# Fitting a nanobody to a DUF4177 domain

The site on this DUF4177 domain-containing protein from Chloroflexota posed a problem of mixed chemistry. A strand, a helix and adjoining loops placed acidic and basic side chains among aromatic and aliphatic ones, so a binder had to accommodate both charge and nonpolar surface.

Target sequence: MQKWEYTWVYIPMVSGKGNLPEQLNMKLETGKRHWDVVEKHGREGWEMVSVTADTVSSGTKGLLYTFKRQL

Starting nanobody (VHH, 124 residues): QVQLQESGGGLVQAGESLRLSCAASGGTSSIYAMGWFRQAPGKEREFVASINWYGGSTYAMDFVKGRFTISRDNSKNTLYLQMNSLKPEDTAVYYCAASPIWSGTHLESLYDYWGQGTQVTVSS

Folding the sequences together gives this model.
């Protein structure tokens, strides 16, 4: 029986800073883009399952990525 | 560059308590999550607990749930780990770590900044 493990990554967004593709390429203070974290999961065998916007009345606070990987 | 300095380790008897501290300095506005890892002699480093730096949400592994509490003092940029009911198997070097993201993966590769570690030894 094929078994799966699941994980997630929450990436905070900067309100008012461009569209989603632009923010995915924005560099964090560490020099990494938040897209680099997503790509690292892909290289480690994780498949992205979903992306959900964490939206409140004041706007989108961040993106929640959900991943799965075969055990 | 973010710098992390642990303190509060030492030798204690089983059943006693310790509080670890981790002072963060240098560009701390880029930190979104902080956490504690530990490495026992001859074992791989393992995740213990983490906290969302701004919202305060926490996660802890089942093997420490109910005994260890992670917390933060925003005014001091300091992370804490309150360790109660210590057992000999809690003996390890404890590391403070920080990340620009919040993740359930708990892999050490997702943490960009690390302290030097502080030794905790629990005698039976």
């Amino acid at each position: 029986m094929q078994k799966w493990e699941y994980t997630w990554v929450y990436i905070p967004m900067v309100s008012g800073k461009g569209n989603l593709p632009e923010q995915l390429n924005m560099k964090l203070e560490t020099g990494k883009r938040h897209w680099d974290v997503v790509e690292k999961h892909g290289r480690e065998g994780w498949e992205m399952v979903s992306v959900t916007a964490d939206t409140v009345s004041s706007g989108t606070k961040g993106l929640l990525y959900t991943f799965k990987r075969q055990l | 560059q973010v710098q992390l300095q642990e303190s509060g380790g030492g030798l204690v008897q089983a059943g006693e308590s310790l509080r670890l501290s981790c002072a963060a300095s240098g560009g701390t506005s880029s930190i979104y999550a902080m956490g504690w890892f530990r490495q026992a002699p001859g074992k791989e480093r393992e995740f213990v607990a983490s906290i969302n730096w701004y919202g305060g949400s926490t996660y802890a592994m089942d093997f420490v749930k109910g005994r260890f509490t992670i917390s933060r003092d925003n005014s001091k940029n300091t992370l804490y780990l309150q360790m109660n009911s210590l057992k000999p198997e809690d003996t390890a070097v404890y590391y403070c770590a920080a990340s620009p993201i919040w993740s359930g993966t708990h892999l050490e590769s997702l943490y960009d900044y690390w302290g030097q570690g502080t030794q905790v030894t629990v005698s039976s």

All structures and binding effects described here came from computation, and none was measured in a laboratory. Numbering runs sequentially along each chain and follows no antibody scheme. Each candidate carried one or more swaps in the nanobody and was compared with the baseline, the best design up to that point.

## CDR3 and the target's helix

The first candidate carried L107K in CDR3. The starting nanobody had no reliable pose, so Leu107 had no known partner. The predicted effect was positive, and this became the baseline. Lys107 formed a salt bridge with target Glu44, which probably helped locate the loop despite the like charge of target Arg69 nearby.

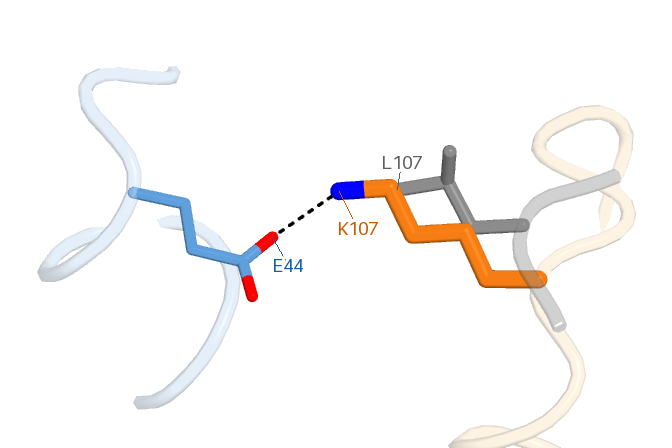
L107K beside target Glu44, with the old side chain in gray, the new one in orange and target residues in blue. Dashes in these pictures mark polar contacts in a single prediction; a bond that most other predictions lack is treated as absent in the text.

L110A shortened a CDR3 leucine that only grazed Val37 and His41 on the target's helix. Its predicted effect was negative, and the complex no longer settled into a dependable arrangement. Such light contacts hardly explained the loss, although leucine may have supported the loop's shape.

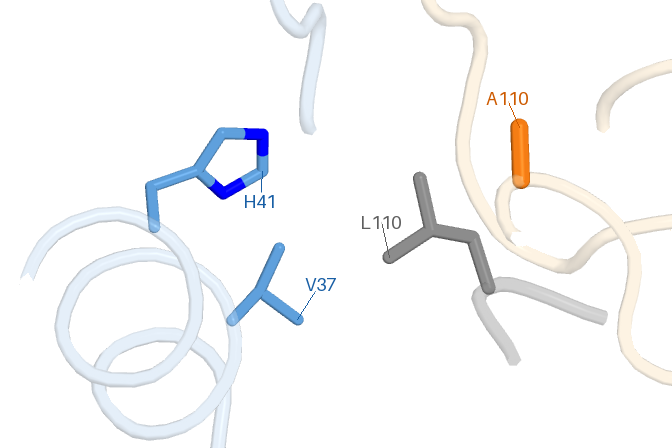
L110A with target Val37 and His41.

Three CDR3 swaps followed together: I101V, D112A and Y113F. Ile101 had packed on target Ile11 and Val37, Asp112 had rested on target Thr30 and formed a salt bridge with Lys32, and Tyr113 had brushed target Glu29 and Thr30. The predicted effect was negative, with no trustworthy pose. Lost packing or lost charge could each have been responsible.

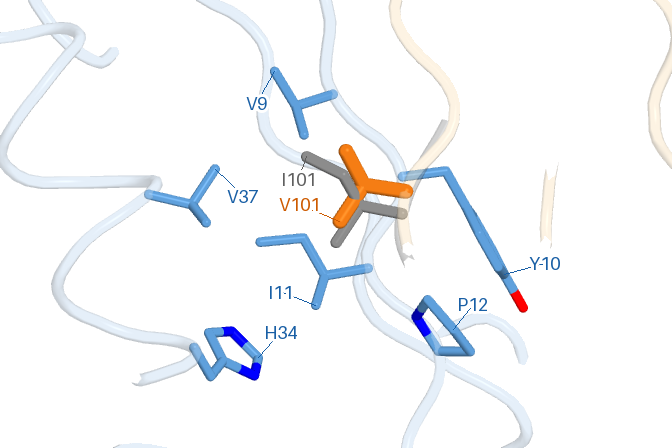
I101V among target Val9, Tyr10, Ile11, Pro12, His34 and Val37.

## The strand and the Thr30 loop

S103N and G104A changed the stretch of CDR3 lying along the target's strand. Ser103 had hydrogen-bonded to the backbone of target Trp8 and packed on Val9, while Gly104 had paired with Trp8 backbone to backbone. Here the predicted effect was strongly negative, and the pose became uncertain. Added bulk may have disturbed the pairing, but neither swap could be blamed individually.

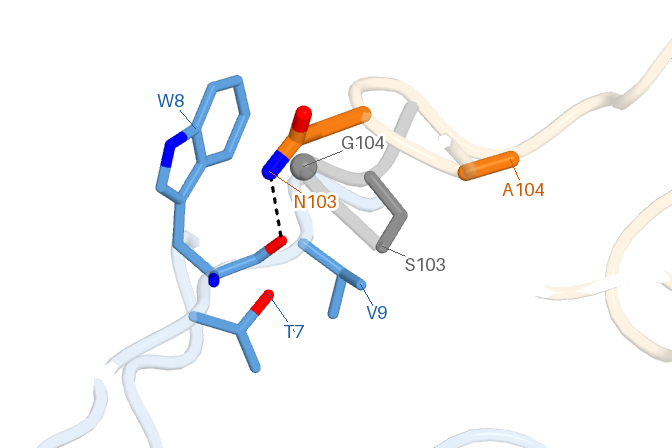
S103N and G104A alongside target Thr7, Trp8 and Val9.

In CDR1, Y32Q replaced a ring that packed on target Tyr10 and Pro12. The predicted effect was negative. No convincing pose remained, which suggested that a flexible glutamine could not supply the flat surface this arrangement relied on.

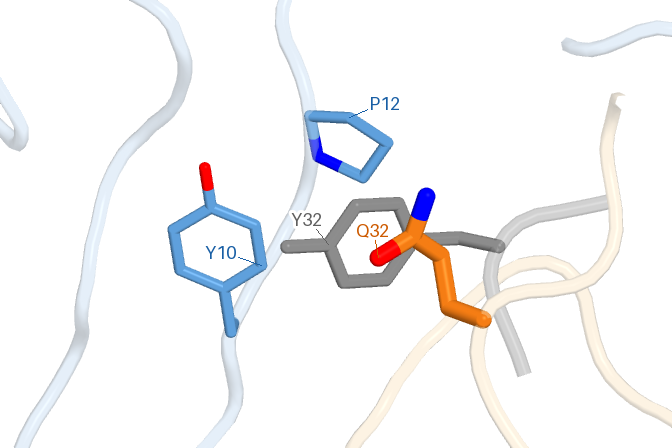
Y32Q near target Tyr10 and Pro12.

The next candidate combined P100D and W102I in CDR3. Pro100 had packed on target Leu28, and Trp102 had packed on target Trp8 while pairing with the backbone of Tyr10. A positive predicted effect made this the baseline.

Asp100 kept the Leu28 contact, packed on target Thr30, hydrogen-bonded to its side chain and backbone, and formed a salt bridge with target Lys32. Ile102 preserved the backbone pairing and packed on both Trp8 and Tyr10. Elsewhere, binder Ser30 reached target Glu29, while binder Val2 lost a hydrogen bond to Glu29 and Ile101 left target Val37. Charge pairing and a better fit on the strand were both plausible sources of the gain.

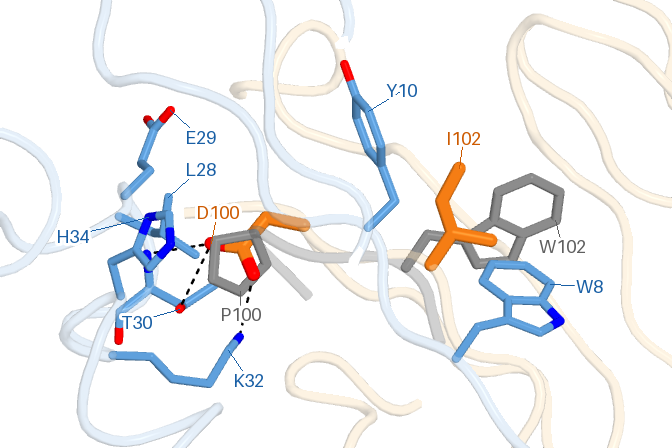
P100D and W102I with target residues including Trp8, Tyr10, Leu28, Thr30 and Lys32.

Y113W enlarged the CDR3 ring that lay on target Thr30. The predicted effect was positive, and the swap was carried forward. Trp113 covered target Glu29 as well as Thr30, so its broader surface probably helped. Binder Ile101 also regained target Val37, although Ser103 slipped off Val9.

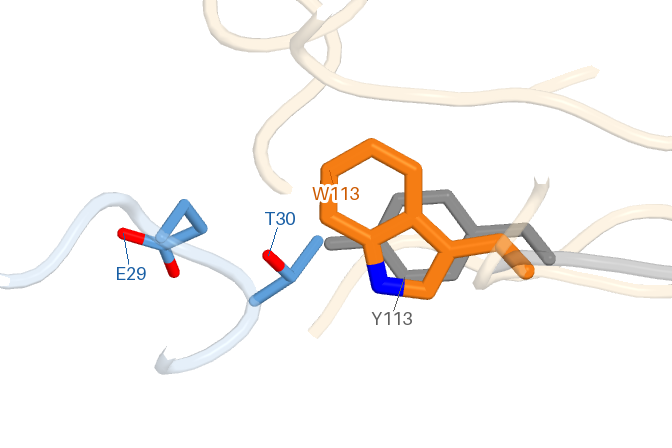
Y113W against target Glu29 and Thr30.

## Lys32 and the helix face

D112Y removed the aspartate that packed on target Thr30 and formed a salt bridge with Lys32. The predicted effect was negative by a wide margin. Tyr112 kept only the Thr30 packing. Binder Asp100 also lost its bridge to Lys32, and Ile101 came away from target Lys32 and Val37. In this pose, the acid at 112 appeared to be an important anchor.

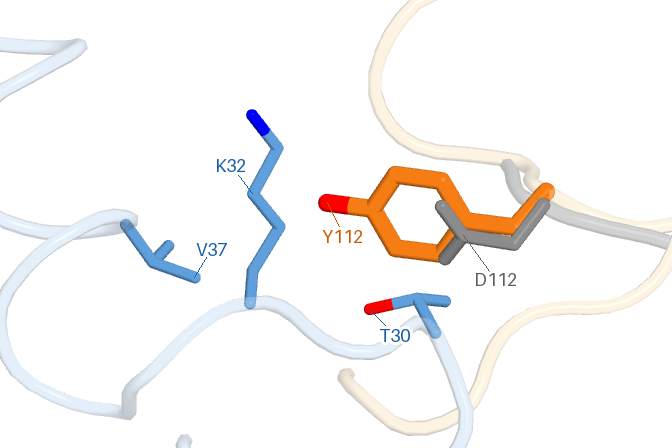
D112Y with target Thr30, Lys32 and Val37.

Another candidate joined G104E, L110E and D112Y. In the baseline, Gly104 paired with the backbone of target Trp8, Leu110 skimmed target His41, and Asp112 engaged target Thr30 and Lys32. The predicted effect was sharply negative, and the nanobody could not be placed with confidence. D112Y had already been costly alone, so this said little about either glutamate.

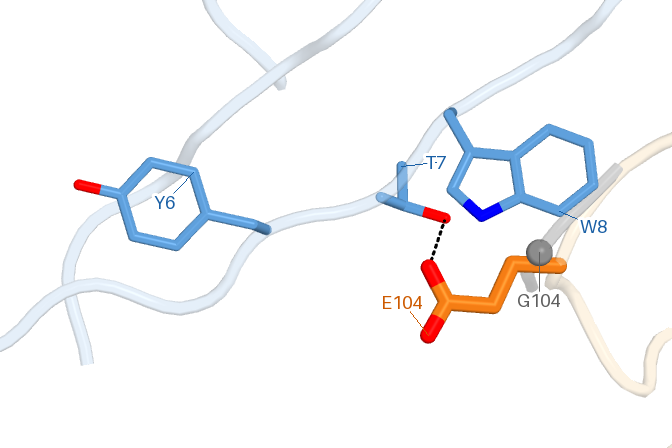
G104E beside target Tyr6, Thr7 and Trp8.

L110E and D112Y were then tried with Gly104 left in place, altering the same light His41 contact and the same hold on Thr30 and Lys32. The result was a large negative predicted effect, though a pose was retained. Glu110 formed a salt bridge with target Lys40, and Tyr112 packed on target Thr30 and Lys32 and hydrogen-bonded to the lysine. These apparently did not repay the loss of the Asp112 bridge, the Ile101 packing on Lys32 and Val37, and the Ser103 bond to Trp8.

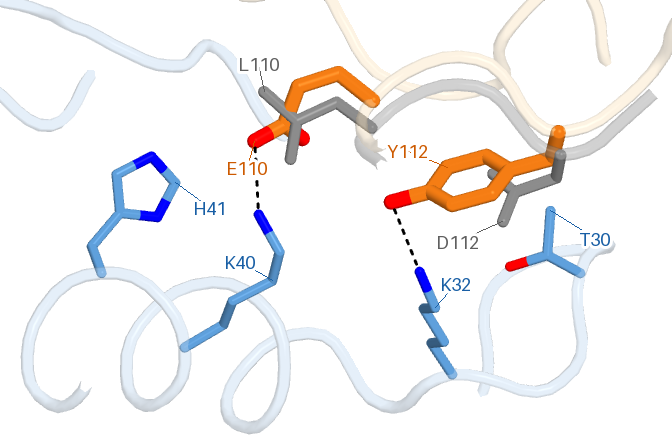
D112Y and L110E with target Thr30, Lys32, Lys40 and His41.

L110Y put an aromatic ring where leucine had barely reached target His41. The predicted effect was about neutral, so the baseline stood. Tyr110 packed on His41 and hydrogen-bonded to it, but binder Ile101 lost target Lys32 and Val37, and Ser103 lost its bond to the Trp8 backbone. The gains and losses seemed to cancel.

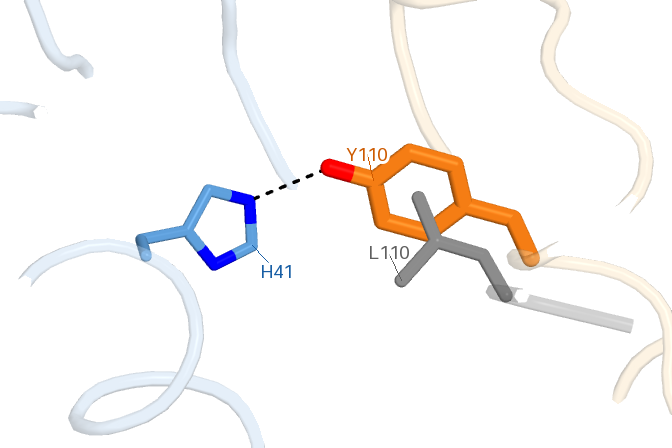
L110Y next to target His41.

## Between strand and helix

G104E, L110E and W113Y were combined next. Gly104 had offered only its backbone to target Trp8, Leu110 had made glancing contact with target His41, and Trp113 had covered target Glu29 and Thr30. The predicted effect was positive, and all three swaps entered the baseline.

The pose shifted. Glu104 kept the backbone pairing and added packing and a further hydrogen bond with Trp8. Glu110 packed on and hydrogen-bonded to target Thr7 and His41, spanning strand and helix, while the restored Tyr113 just touched target Lys32. Binder Lys107 now formed a salt bridge with target Glu5, Ser109 made a backbone hydrogen bond with target Lys40, and Ser103 returned to Val9. CDR1 gave up its packing on target Tyr10, Pro12 and Glu29.

The new polar network probably outweighed those losses, though no single swap could take the credit. Unlike the earlier candidate with both glutamates, this one kept Asp112 and had tyrosine at 113.

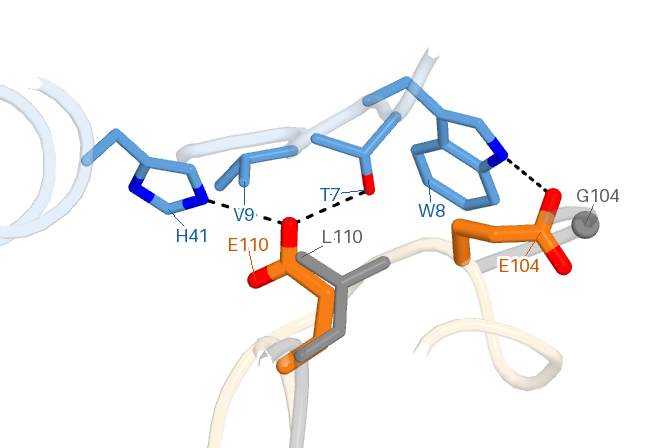
L110E and G104E with target Thr7, Trp8, Val9 and His41, the old binder laid onto the new pose.

I102A and S103Y changed an isoleucine that packed on target Trp8 and Tyr10 and a serine that rested on target Val9. Their joint predicted effect was heavily negative. Ala102 retained its backbone pairing with Tyr10 but packed only on Trp8, and Tyr103 stayed on Val9. The pose moved again, bringing CDR1 back to target Tyr10, Pro12 and Glu29 but breaking the extra Glu104 bond to Trp8 and the links from Lys107 to Glu5 and Ser109 to Lys40. Redistributing bulk along the strand seemed to unseat the rest of CDR3.

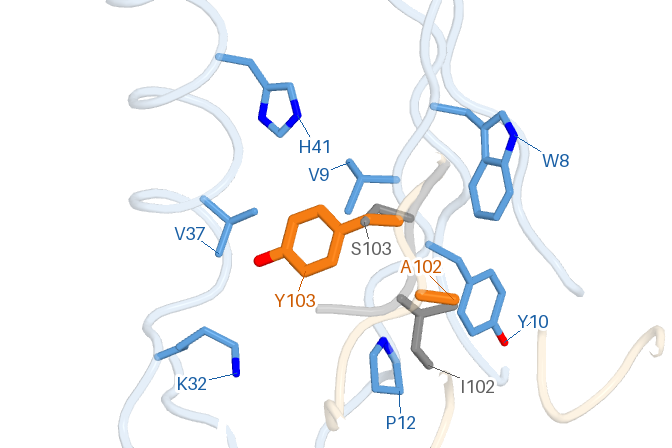
I102A and S103Y with target residues including Trp8, Val9, Tyr10 and Val37.

The following candidate carried I101T, S103G and K107R. Ile101 had lain on target Val37, Ser103 on Val9, and Lys107 had paired with target Glu5. The predicted effect was strongly negative. Thr101 packed on Val9 and Val37, while Gly103 scarcely touched Trp8 and Val9. Arg107 kept the salt bridge, hydrogen-bonded to target Thr7 and the Tyr6 backbone, and packed on Thr7 and Trp46, but lay near the like-charged Arg69. Binder Glu104 lost its backbone pairing with Trp8 and Glu110 left Thr7, which probably mattered more than the added contacts.

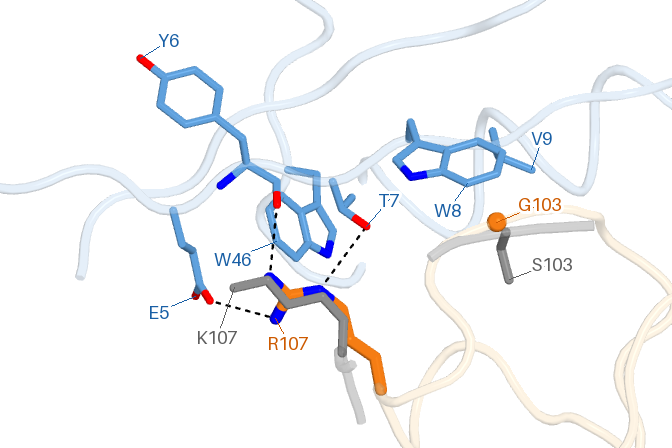
K107R and S103G with target Glu5, Tyr6, Thr7, Trp8, Val9 and Trp46.

S30Y in CDR1 was tested with S103N and S109T in CDR3. Binder Ser30 had grazed target Thr30, Ser103 had packed on target Val9, and Ser109 had made a backbone hydrogen bond with target Lys40. The predicted effect was negative. Tyr30 packed on target Glu29 and Thr30, and Asn103 and Thr109 kept their predecessors' contacts, so the contacts did not explain the decline.

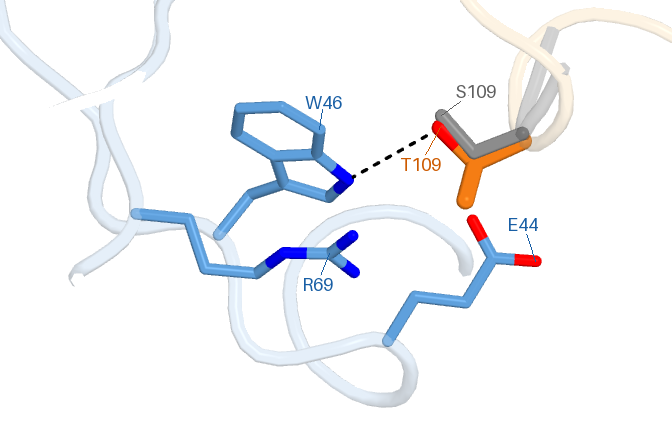
S109T near target Glu44, Trp46 and Arg69.

D100G and S103R replaced, respectively, an aspartate that packed on target Thr30 and Lys32 and formed a salt bridge with the lysine, and the serine on target Val9. A large negative predicted effect followed, with no well-defined pose. Removing a charged anchor and crowding the strand were both possible causes.

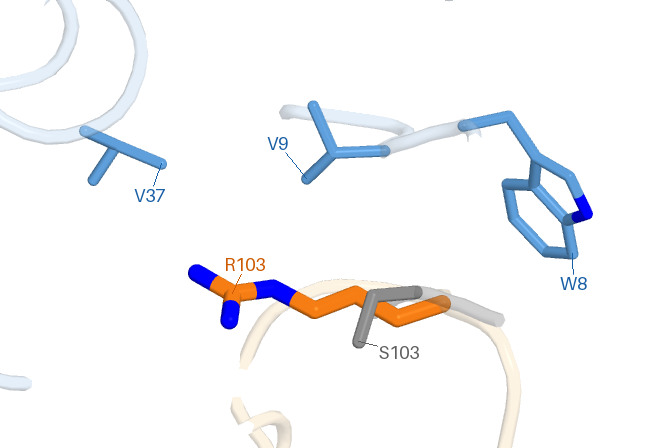
S103R with target Trp8, Val9 and Val37.

S103R was also tried alone, again replacing the serine on target Val9. The predicted effect was markedly negative. Arg103 still packed on Val9, and binder Ile101 and Lys107 gained packing on target Lys32 and Glu5, but Ser109 lost its backbone bond to target Lys40. A long, charged side chain probably fitted poorly here and disturbed the loop farther along.

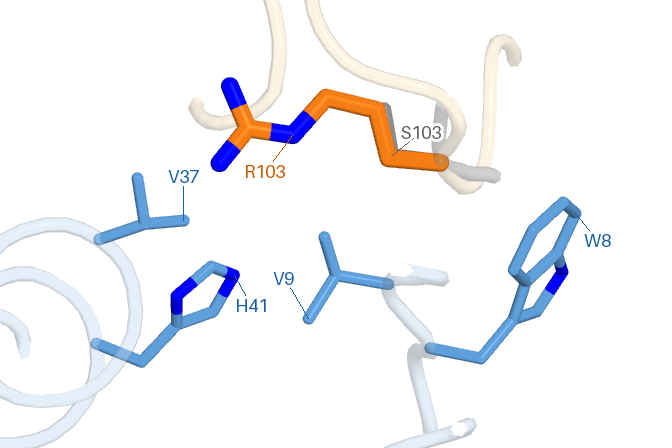
S103R among target Trp8, Val9, Val37 and His41.

## The rim around Lys32 and Lys40

Y54S in CDR2 was paired with D112Y. Tyr54 had no persistent target contact, while Asp112 by now formed salt bridges with target Lys32 and Lys40. The predicted effect was positive, and the candidate became the baseline.

Ser54 likewise made no steady contact. Tyr112 packed on both lysines, whose long hydrocarbon stems can suit an aromatic ring. Binder Ser109 gained a hydrogen bond to target Glu44 and packing on Trp46, and Lys107 packed on target Thr7 as Glu110 stopped doing so. D112Y had been costly earlier, so the shifted pose may have made it acceptable, but an indirect contribution from Y54S could not be excluded.

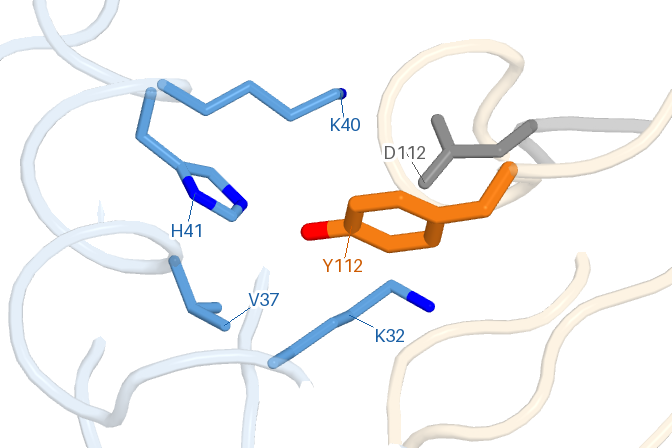
D112Y with target Lys32, Val37, Lys40 and His41.

S30H enlarged the CDR1 serine that lightly touched target Thr30. The predicted effect was essentially nil, and the baseline was kept. His30 packed on target Glu29 and Thr30, but extra surface at this edge seemed to count for little.

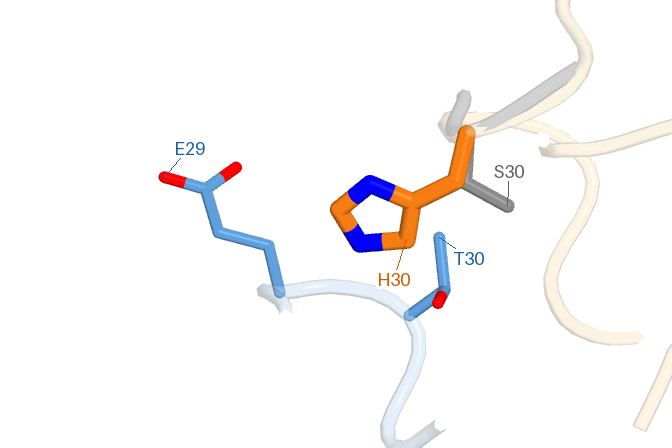
S30H beside target Glu29 and Thr30.

## What the target wanted from a binder

The best design was the baseline established by Y54S and D112Y. It also carried P100D, W102I, G104E, L107K and L110E, with position 113 back at tyrosine. Its modelled interface was confident, and its predicted binding was far better than that of the start.

Final sequence: QVQLQESGGGLVQAGESLRLSCAASGGTSSIYAMGWFRQAPGKEREFVASINWSGGSTYAMDFVKGRFTISRDNSKNTLYLQMNSLKPEDTAVYYCAASDIISETHKESEYYYWGQGTQVTVSS

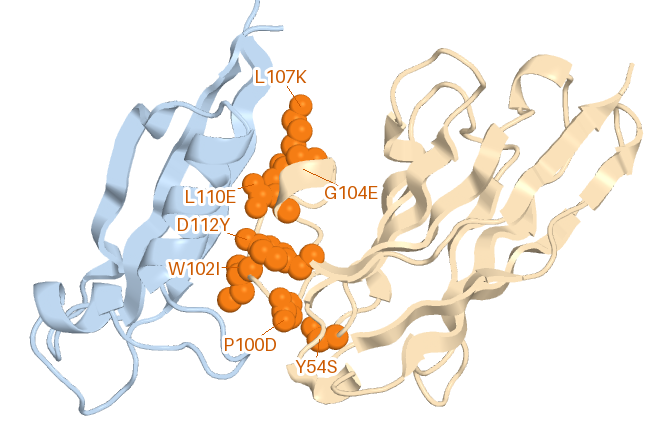
The final complex, with the target in pale blue, the binder in pale orange and side chains that differ from the start as orange spheres.

The predictions favored an interface carried by CDR3, with binder positions 102 and 104 pairing backbone to backbone with target Tyr10 and Trp8. Along that strand they favored aliphatic isoleucines at 101 and 102, a small serine at 103 against Val9, and a glutamate at 104 that also engaged Trp8.

Around this core, they favored an acid at binder position 100 for target Lys32 and a lysine at 107 for target Glu5. Small, polar Ser109 met target Lys40, Glu44 and Trp46, and Glu110 hydrogen-bonded to target Thr7 and His41. Tyr113 hydrogen-bonded to Lys32. Position 112 depended on context, with aspartate preferred in the earlier pose and tyrosine, accompanied by Ser54, in the later one.

The predictions argued against replacing Ser103, since every candidate that did so fared worse, although only arginine was tested alone. They also disfavored combinations that trimmed the side chains at 100, 101 or 102, and new contacts gained at the expense of backbone pairing with the target's strand.